# Substitutions in a nanobody against ubiquitin-conjugating enzyme E2 6

The target was ubiquitin-conjugating enzyme E2 6, a member of the eukaryotic family that carries activated ubiquitin for transfer to other proteins. The site was a largely nonpolar helix face and the loops beside it.

Target sequence: MASKQAHKRLMKEHADLNKAPPPFIIARPKESDILEWHYIIRGPPDTPYEGGEFWGTVIFPADYPFKPPGIKMLTPSGRFQPDRKICTSMSDYHPGSWNPAWSVATILTGLLSFMVGDEMTTGSVRSSDADRRIYAKRSHAYNMLSPFETHGPLSITS

Starting nanobody sequence: AVQLQASGGGFVQPGGSLRLSCAASGFVFAIYTMGWFRQAPGKEREFVSYIMPVSGDTYYEDSVKGRFTISRDNSKNTVYLQMNSLRAEDTATYYCAAVNPLLNPIREEEYSYWGQGTQVTVSS

Computed backbone of the complex, before any changes:
Amino acid sequence: MASKQAHKRLMKEHADLNKAPPPFIIARPKESDILEWHYIIRGPPDTPYEGGEFWGTVIFPADYPFKPPGIKMLTPSGRFQPDRKICTSMSDYHPGSWNPAWSVATILTGLLSFMVGDEMTTGSVRSSDADRRIYAKRSHAYNMLSPFETHGPLSITS
Amino acid sequence: AVQLQASGGGFVQPGGSLRLSCAASGFVFAIYTMGWFRQAPGKEREFVSYIMPVSGDTYYEDSVKGRFTISRDNSKNTVYLQMNSLRAEDTATYYCAAVNPLLNPIREEEYSYWGQGTQVTVSS
């Protein structure tokens, strides 16, 4: 259950996200759980992900922002292992791991910046750009069969 | 091929102003934190300023705070540094650079892409 601070913070972040949406990114919390967010990343032009649509989750801790969220990408991309947590920062090799001032918009923008690069971290997968283009083309068919598209907060049917 | 092309440097008297530009290509500019660094002759390169993507939040090294303004224009893939009230100690080569927003933008070693630099000389 979200703390009062986490709830207030995430409500503000949702409003800020709607006011100034990051490029290539859509995200919403579940109506019944402000701590569970779903996102879609649209593959940027001039990347192997162009034309792809990649769904995932950001799960915030009840004491957010004092602890970082967990992030997963569920749509196969050739960049991240589906069903595996992705490191919320590359801090394992760098100082300044979690920054409580980071918003969900910053977190997802940073995830996309990491996605389009080649650096390896927990939850990443090594593949070729050619494989990643195949995953991008297949992403729409995968997402149509996914519970996220039919039951999640970004579903067109809900 | 990634390019960060810095320009707008020159010679200026103390108290004068310059506006630096840094045009980006070959990467997804809109999702990176952009920073400016500077290096005076015989000195280590030092942080000057950064601007976050999306939020536009800015941060300045103490010696330039109030005099320098960083900005970005995603439609032109360009970051700017407006430098006012210039002093002799601002004389340096100024470099723009790009970094993942989840990395520490004050630390130069975190940055993925670097421009070639533009010379700023402040003297009477």

All structures and binding outcomes described here were computed, not measured. Residues were numbered sequentially along each chain, not by an antibody scheme.

In the starting model, the binder's CDR1 and CDR3 loops lay against the target helix from T106 to S113, while CDR2 reached target P22 and T109. Each variant was made from the best design so far and compared with it, and substitutions were carried forward only where stated.

1. Y32→S + N100→R replaced binder Y32, which rested on target S113, and binder N100, which contacted target G110 and S113 and hydrogen-bonded to the G110 backbone. With both introduced, binding was predicted to weaken greatly. No reliable pose emerged. Arginine may have been too long for a position so close to the helix, but its effect could not be separated from the loss of the tyrosine ring.

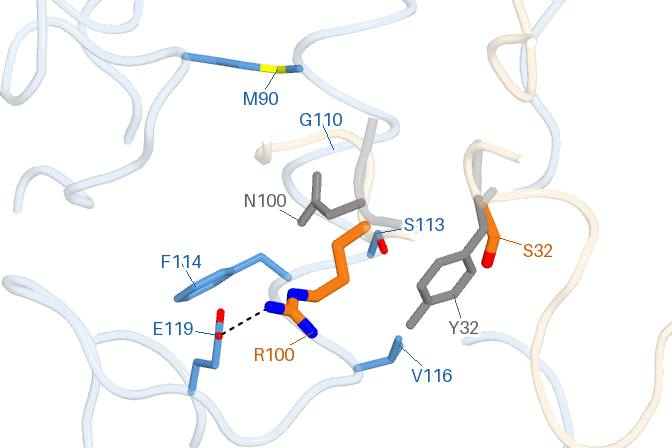
Binder Y32→S + N100→R near target G110, S113 and F114, with old side chains in gray, new ones in orange and target residues in blue. Dashes in these pictures mark polar contacts in a single prediction; the discussion ignores those that don't recur across predictions.

2. Y32→H alone changed the CDR1 ring that lay against target S113. The prediction marked this variant as a better binder, and it was carried forward. Histidine kept the packing and added a hydrogen bond to S113, suggesting that its smaller ring placed a nitrogen where the serine could pair with it.

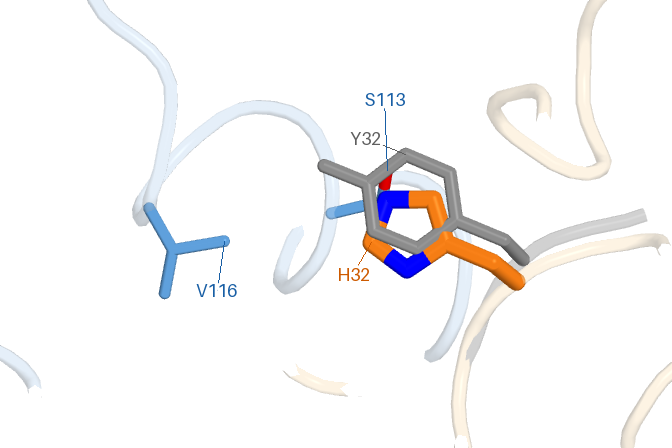
Binder Y32→H beside target S113 and V116.

3. P101→Q + E110→N altered binder P101, which sat on target T109 and G110, and binder E110, which had no consistent target contact. Against the best design so far, the pair was predicted to give a far poorer binder. The complex could not be modelled with confidence. Loss of the compact, rigid proline was the likelier cause, although it was not isolated here.

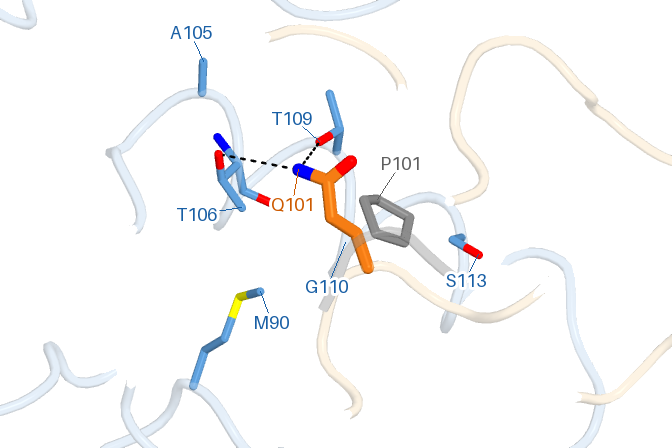
Binder P101→Q with target T106, T109, G110 and S113.

4. L102→V shortened a CDR3 side chain that touched target M90, W102, T106, I107 and G110. Incorporating it raised the predicted affinity, and it was kept. Valine retained these contacts except I107. A smaller, β-branched side chain may have fitted more easily against the helix, but the contacts alone did not explain the gain.

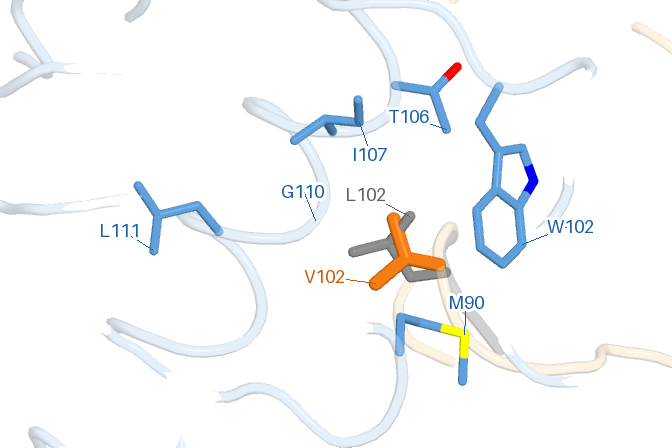
Binder L102→V among target M90, W102, T106, I107 and G110.

5. A30→T + I31→L changed binder A30, which grazed target P23, and binder I31, which packed against target T109, L112 and S113. When both were introduced, modelled binding weakened. The threonine only brushed target P23 and F24, and leucine kept the isoleucine's partners. However, binder V28 lost its packing on target F24, as did binder H32 on target S113, so the altered shapes may have unsettled CDR1.

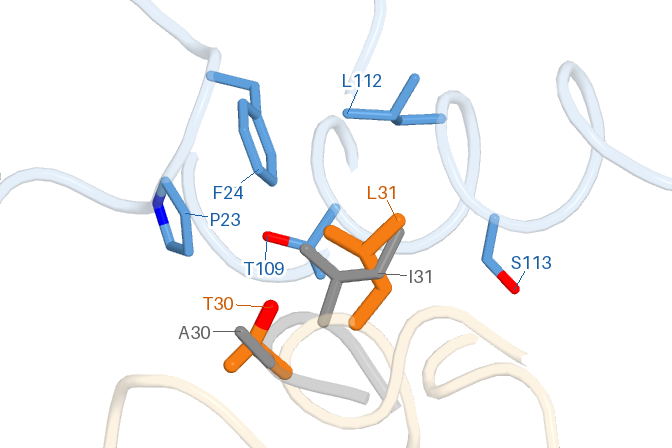
Binder A30→T + I31→L with target P23, F24, T109, L112 and S113.

6. V28→Y + H32→M replaced binder V28, which nestled against target F24, P44 and V116, and binder H32, the hydrogen-bond partner of target S113. The computed result was a much worse binder, and no dependable pose was found. Methionine could not have reproduced the histidine's hydrogen bond, and tyrosine may have crowded the valine's niche. Either could have contributed.

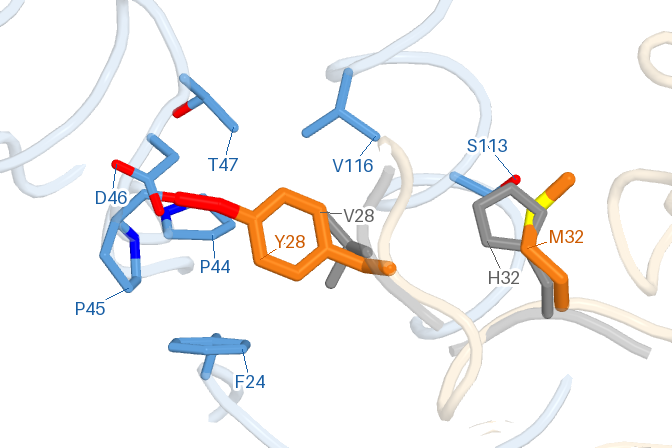
Binder V28→Y + H32→M with target F24, P44, S113 and V116.

7. I31→T put a smaller, polar side chain where binder I31 met target T109, L112 and S113. Compared with the best design so far, the variant was predicted to bind far more poorly. Threonine still reached T109 and L112 but lost S113. Because both residues are β-branched, the loss pointed to a need for isoleucine's greater size and nonpolar surface.

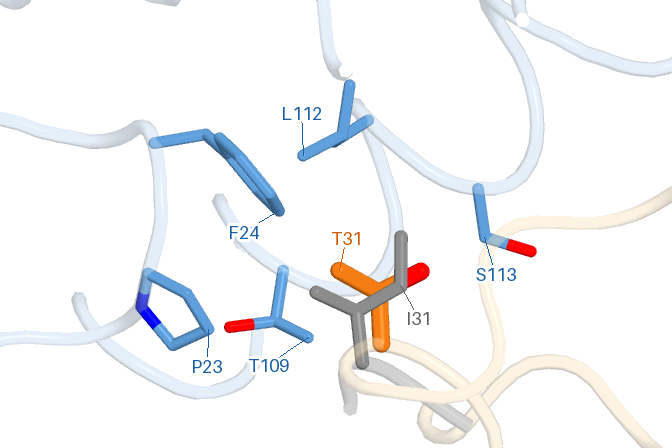
Binder I31→T beside target F24, T109, L112 and S113.

8. V28→Y + P53→N altered binder V28, in contact with target F24, P44 and V116, and binder P53, which lightly touched target T109. Incorporating the pair sharply reduced the expected affinity and left the binder's placement uncertain. This second loss with tyrosine at position 28 was consistent with crowding, but that substitution was never tested alone.

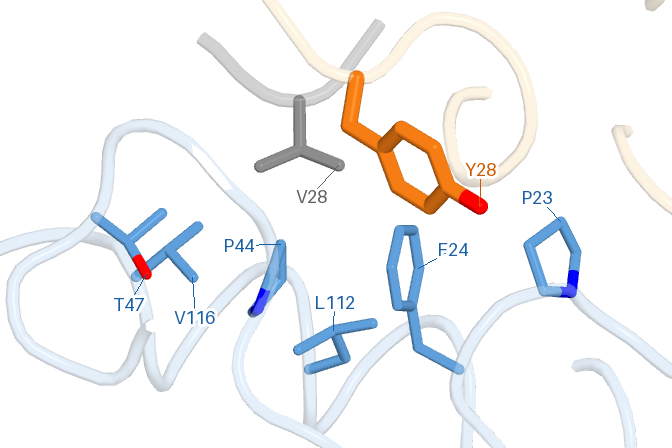
Binder V28→Y with target F24, P44, T47 and V116.

9. P101→S alone replaced the CDR3 proline lying on target T109 and G110. With serine in place, binding was predicted to weaken greatly. The pose shifted, and serine only skimmed target G110 and S113. Binder P53 and N100 gained packing on target T109 and F114, respectively, but binder H32 lost its hydrogen bond to S113, and N100 lost both its bond and its packing at G110. Proline probably held the loop in a shape that aligned these interactions.

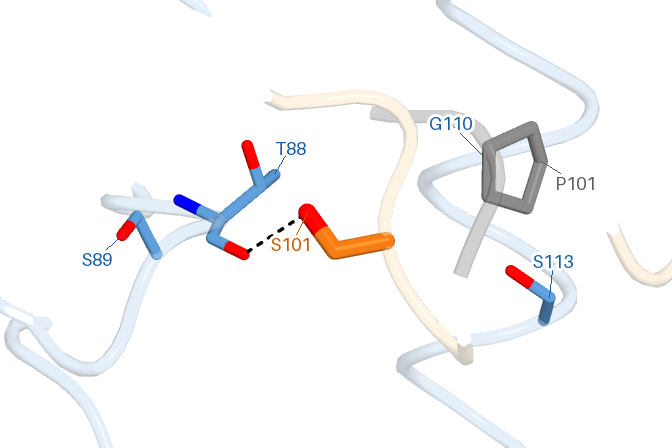
Binder P101→S near target G110 and S113, with the earlier binder laid onto the variant's pose.

10. P53→E + L103→I changed two binder residues in marginal contact, P53 with target T109 and L103 with target S89. The prediction identified a far worse binder and offered no trustworthy pose. The light original contacts did not explain so large a loss. A new charge near the helix or a change in loop shape remained possible.

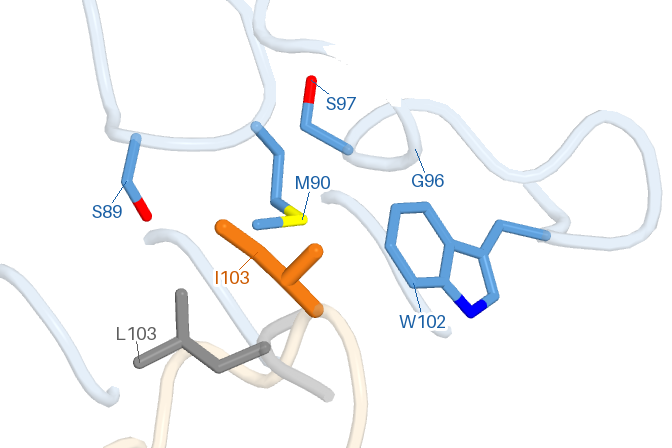
Binder L103→I near target S89, M90 and W102, with the variant laid onto the earlier design's pose.

11. H32→N exchanged the binder ring that packed on and hydrogen-bonded to target S113 for an amide. Relative to the best design so far, this was predicted to give a poorer binder. Asparagine preserved the hydrogen bond but not the packing, and binder V28 lost contact with target F24. Histidine's advantage therefore seemed to come from combining a ring with a well-placed polar group.

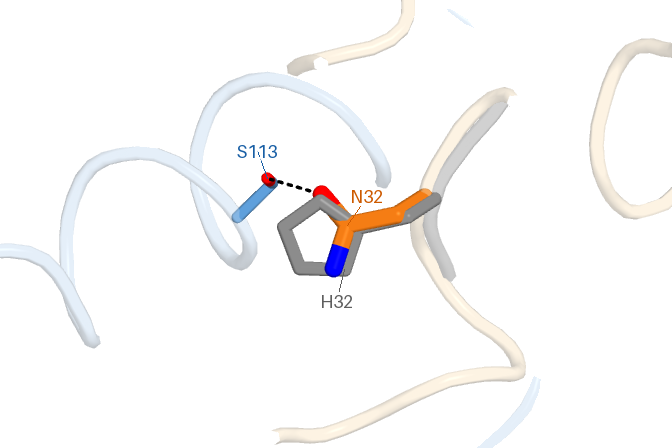
Binder H32→N beside target S113.

12. N100→H + P101→Q replaced adjacent CDR3 residues that together covered target T109, G110 and S113 and bonded to the G110 backbone. Their incorporation greatly lowered the computed affinity, and no binding mode could be assigned with confidence. Both new side chains were larger and may not have fitted so near the helix, though their separate shares were unknown.

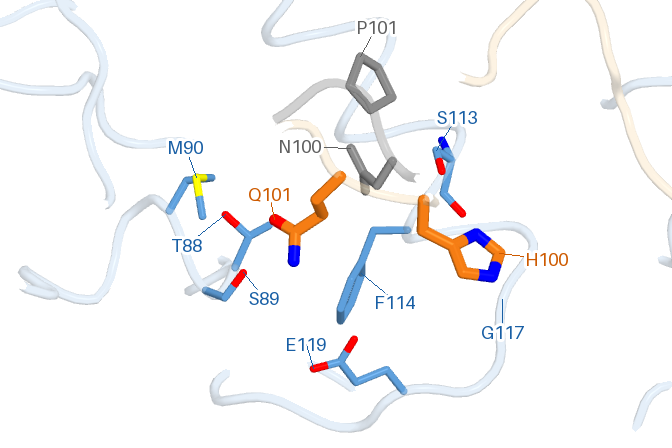
Binder N100→H + P101→Q near target M90, S113 and F114, with the variant laid onto the earlier design's pose.

13. N100→Q added one methylene to the binder side chain that hydrogen-bonded to the backbone of target G110. Once it was introduced, predicted binding became far weaker, with no reliable pose. Since the amide was retained, length probably mattered. Glycine has no side chain and allows a close approach to the backbone, which the shorter asparagine appeared to suit.

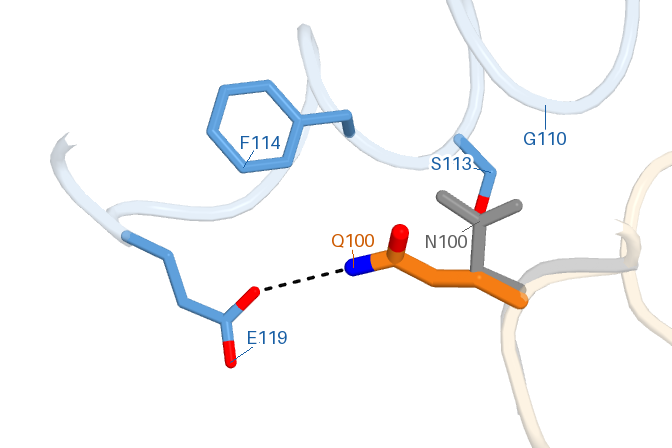
Binder N100→Q with target G110, S113, F114 and E119.

14. V54→L enlarged a CDR2 residue that touched target P22 and T109. The change was computed to be roughly neutral and was not carried forward. Leucine kept P22 and traded T109 for target A105, apparently exchanging one modest packing contact for another of similar value.

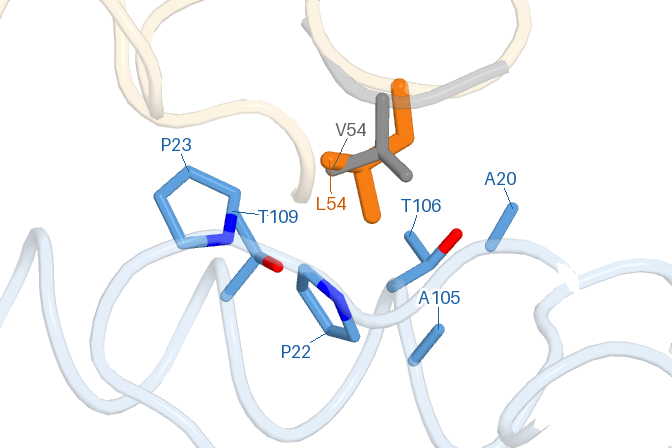
Binder V54→L near target P22, A105 and T109.

15. A30→S + N100→I changed binder A30, at the edge of target P23, and binder N100, which was bonded to target G110 and also touched S113. Against the best design so far, the variant was expected to bind far more poorly. Its pose was unresolved. Isoleucine's inability to form a side-chain hydrogen bond was the likely reason, although a contribution from serine was not excluded.

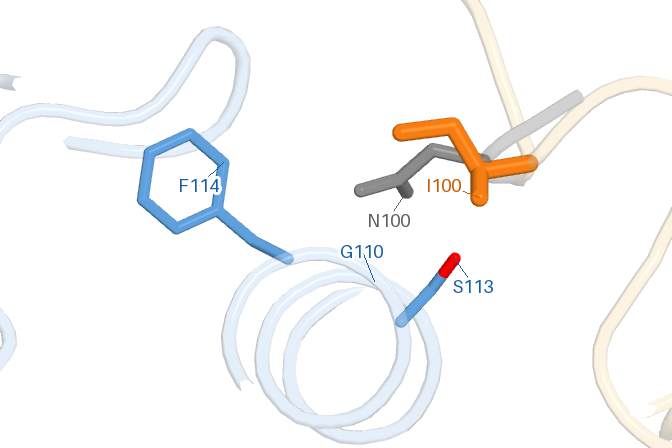
Binder N100→I beside target G110, S113 and F114.

16. V54→N + L103→Y replaced binder V54, which lay on target P22 and T109, and binder L103, which scarcely reached target S89. Incorporating both increased the predicted affinity, and both were kept. The asparagine stayed on P22 and hydrogen-bonded to T109, while the tyrosine packed against target M90 and H94 and hydrogen-bonded to target E119. Binder I31 also gained contact with target F24, and binder E110 formed a hydrogen bond to target H94. Pairing with polar groups around the nonpolar patch probably helped, but neither substitution could be credited alone.

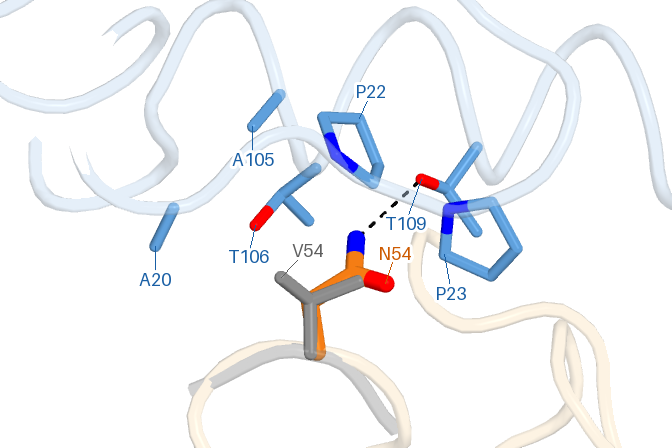
Binder V54→N near target P22, A105 and T109.

17. N100→Y placed an aromatic ring where binder N100 met target S113 and the G110 backbone. With this substitution, binding was predicted to weaken severely, and the models gave no dependable complex. As with glutamine, the larger side chain probably could not reproduce asparagine's close hydrogen bond.

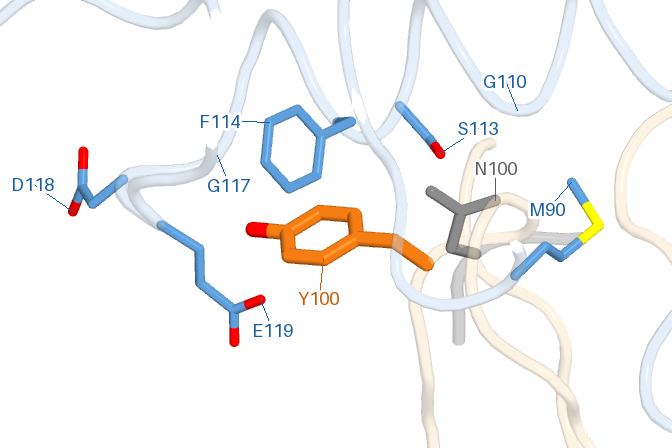
Binder N100→Y with target G110, S113, F114 and E119.

18. A30→I + N104→D changed binder A30, in faint contact with target P23, and binder N104, which had no persistent target contact. The prediction indicated a better binder, and the pair was retained. Isoleucine packed against target P23 and F24, while binder V28 lost its F24 contact. The added nonpolar packing was a plausible reason. The aspartate made no steady contact, but an indirect effect from it could not be ruled out.

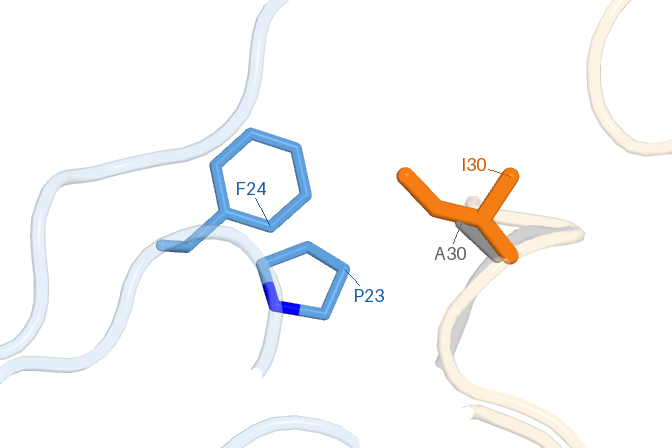
Binder A30→I beside target P23 and F24.

The best design overall carried A30→I + Y32→H + V54→N + L102→V + L103→Y + N104→D. It was predicted to bind far better than the starting nanobody, and its interface was modelled with confidence.

Final sequence: AVQLQASGGGFVQPGGSLRLSCAASGFVFIIHTMGWFRQAPGKEREFVSYIMPNSGDTYYEDSVKGRFTISRDNSKNTVYLQMNSLRAEDTATYYCAAVNPVYDPIREEEYSYWGQGTQVTVSS

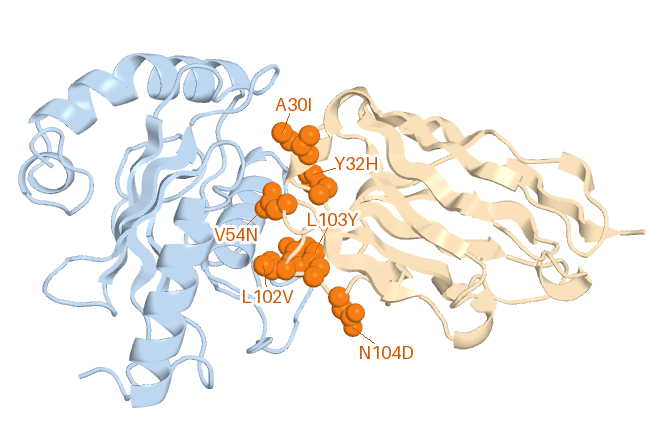
The final complex, with the target in pale blue, the binder in pale orange and the side chains that differ from the start as orange spheres.

The predictions favored compact CDR3 residues against the target helix at G110. Binder position 100 called for asparagine, which in the final model hydrogen-bonded to both the G110 backbone and target S113. Position 101 called for proline, and position 102 preferred valine to leucine. In CDR1, the models favored isoleucine at 31 on the nonpolar surface around target L112, and histidine at 32 to both pack on and bond to target S113.

Around this core, the favored design placed aliphatic binder residues, V28 and I30, on the target loops bearing P44, P23 and F24. Binder N54, Y103 and E110 supplied hydrogen bonds to target T109, E119 and H94, respectively, although the substitutions kept at 30, 54, 103 and 104 were assessed only in pairs. The predictions argued against lengthening or otherwise replacing binder N100, removing P101, making position 31 small and polar, or giving up the ring at 32. Tyrosine at 28 and replacement of P53 were also disfavored, on the weaker evidence of paired substitutions.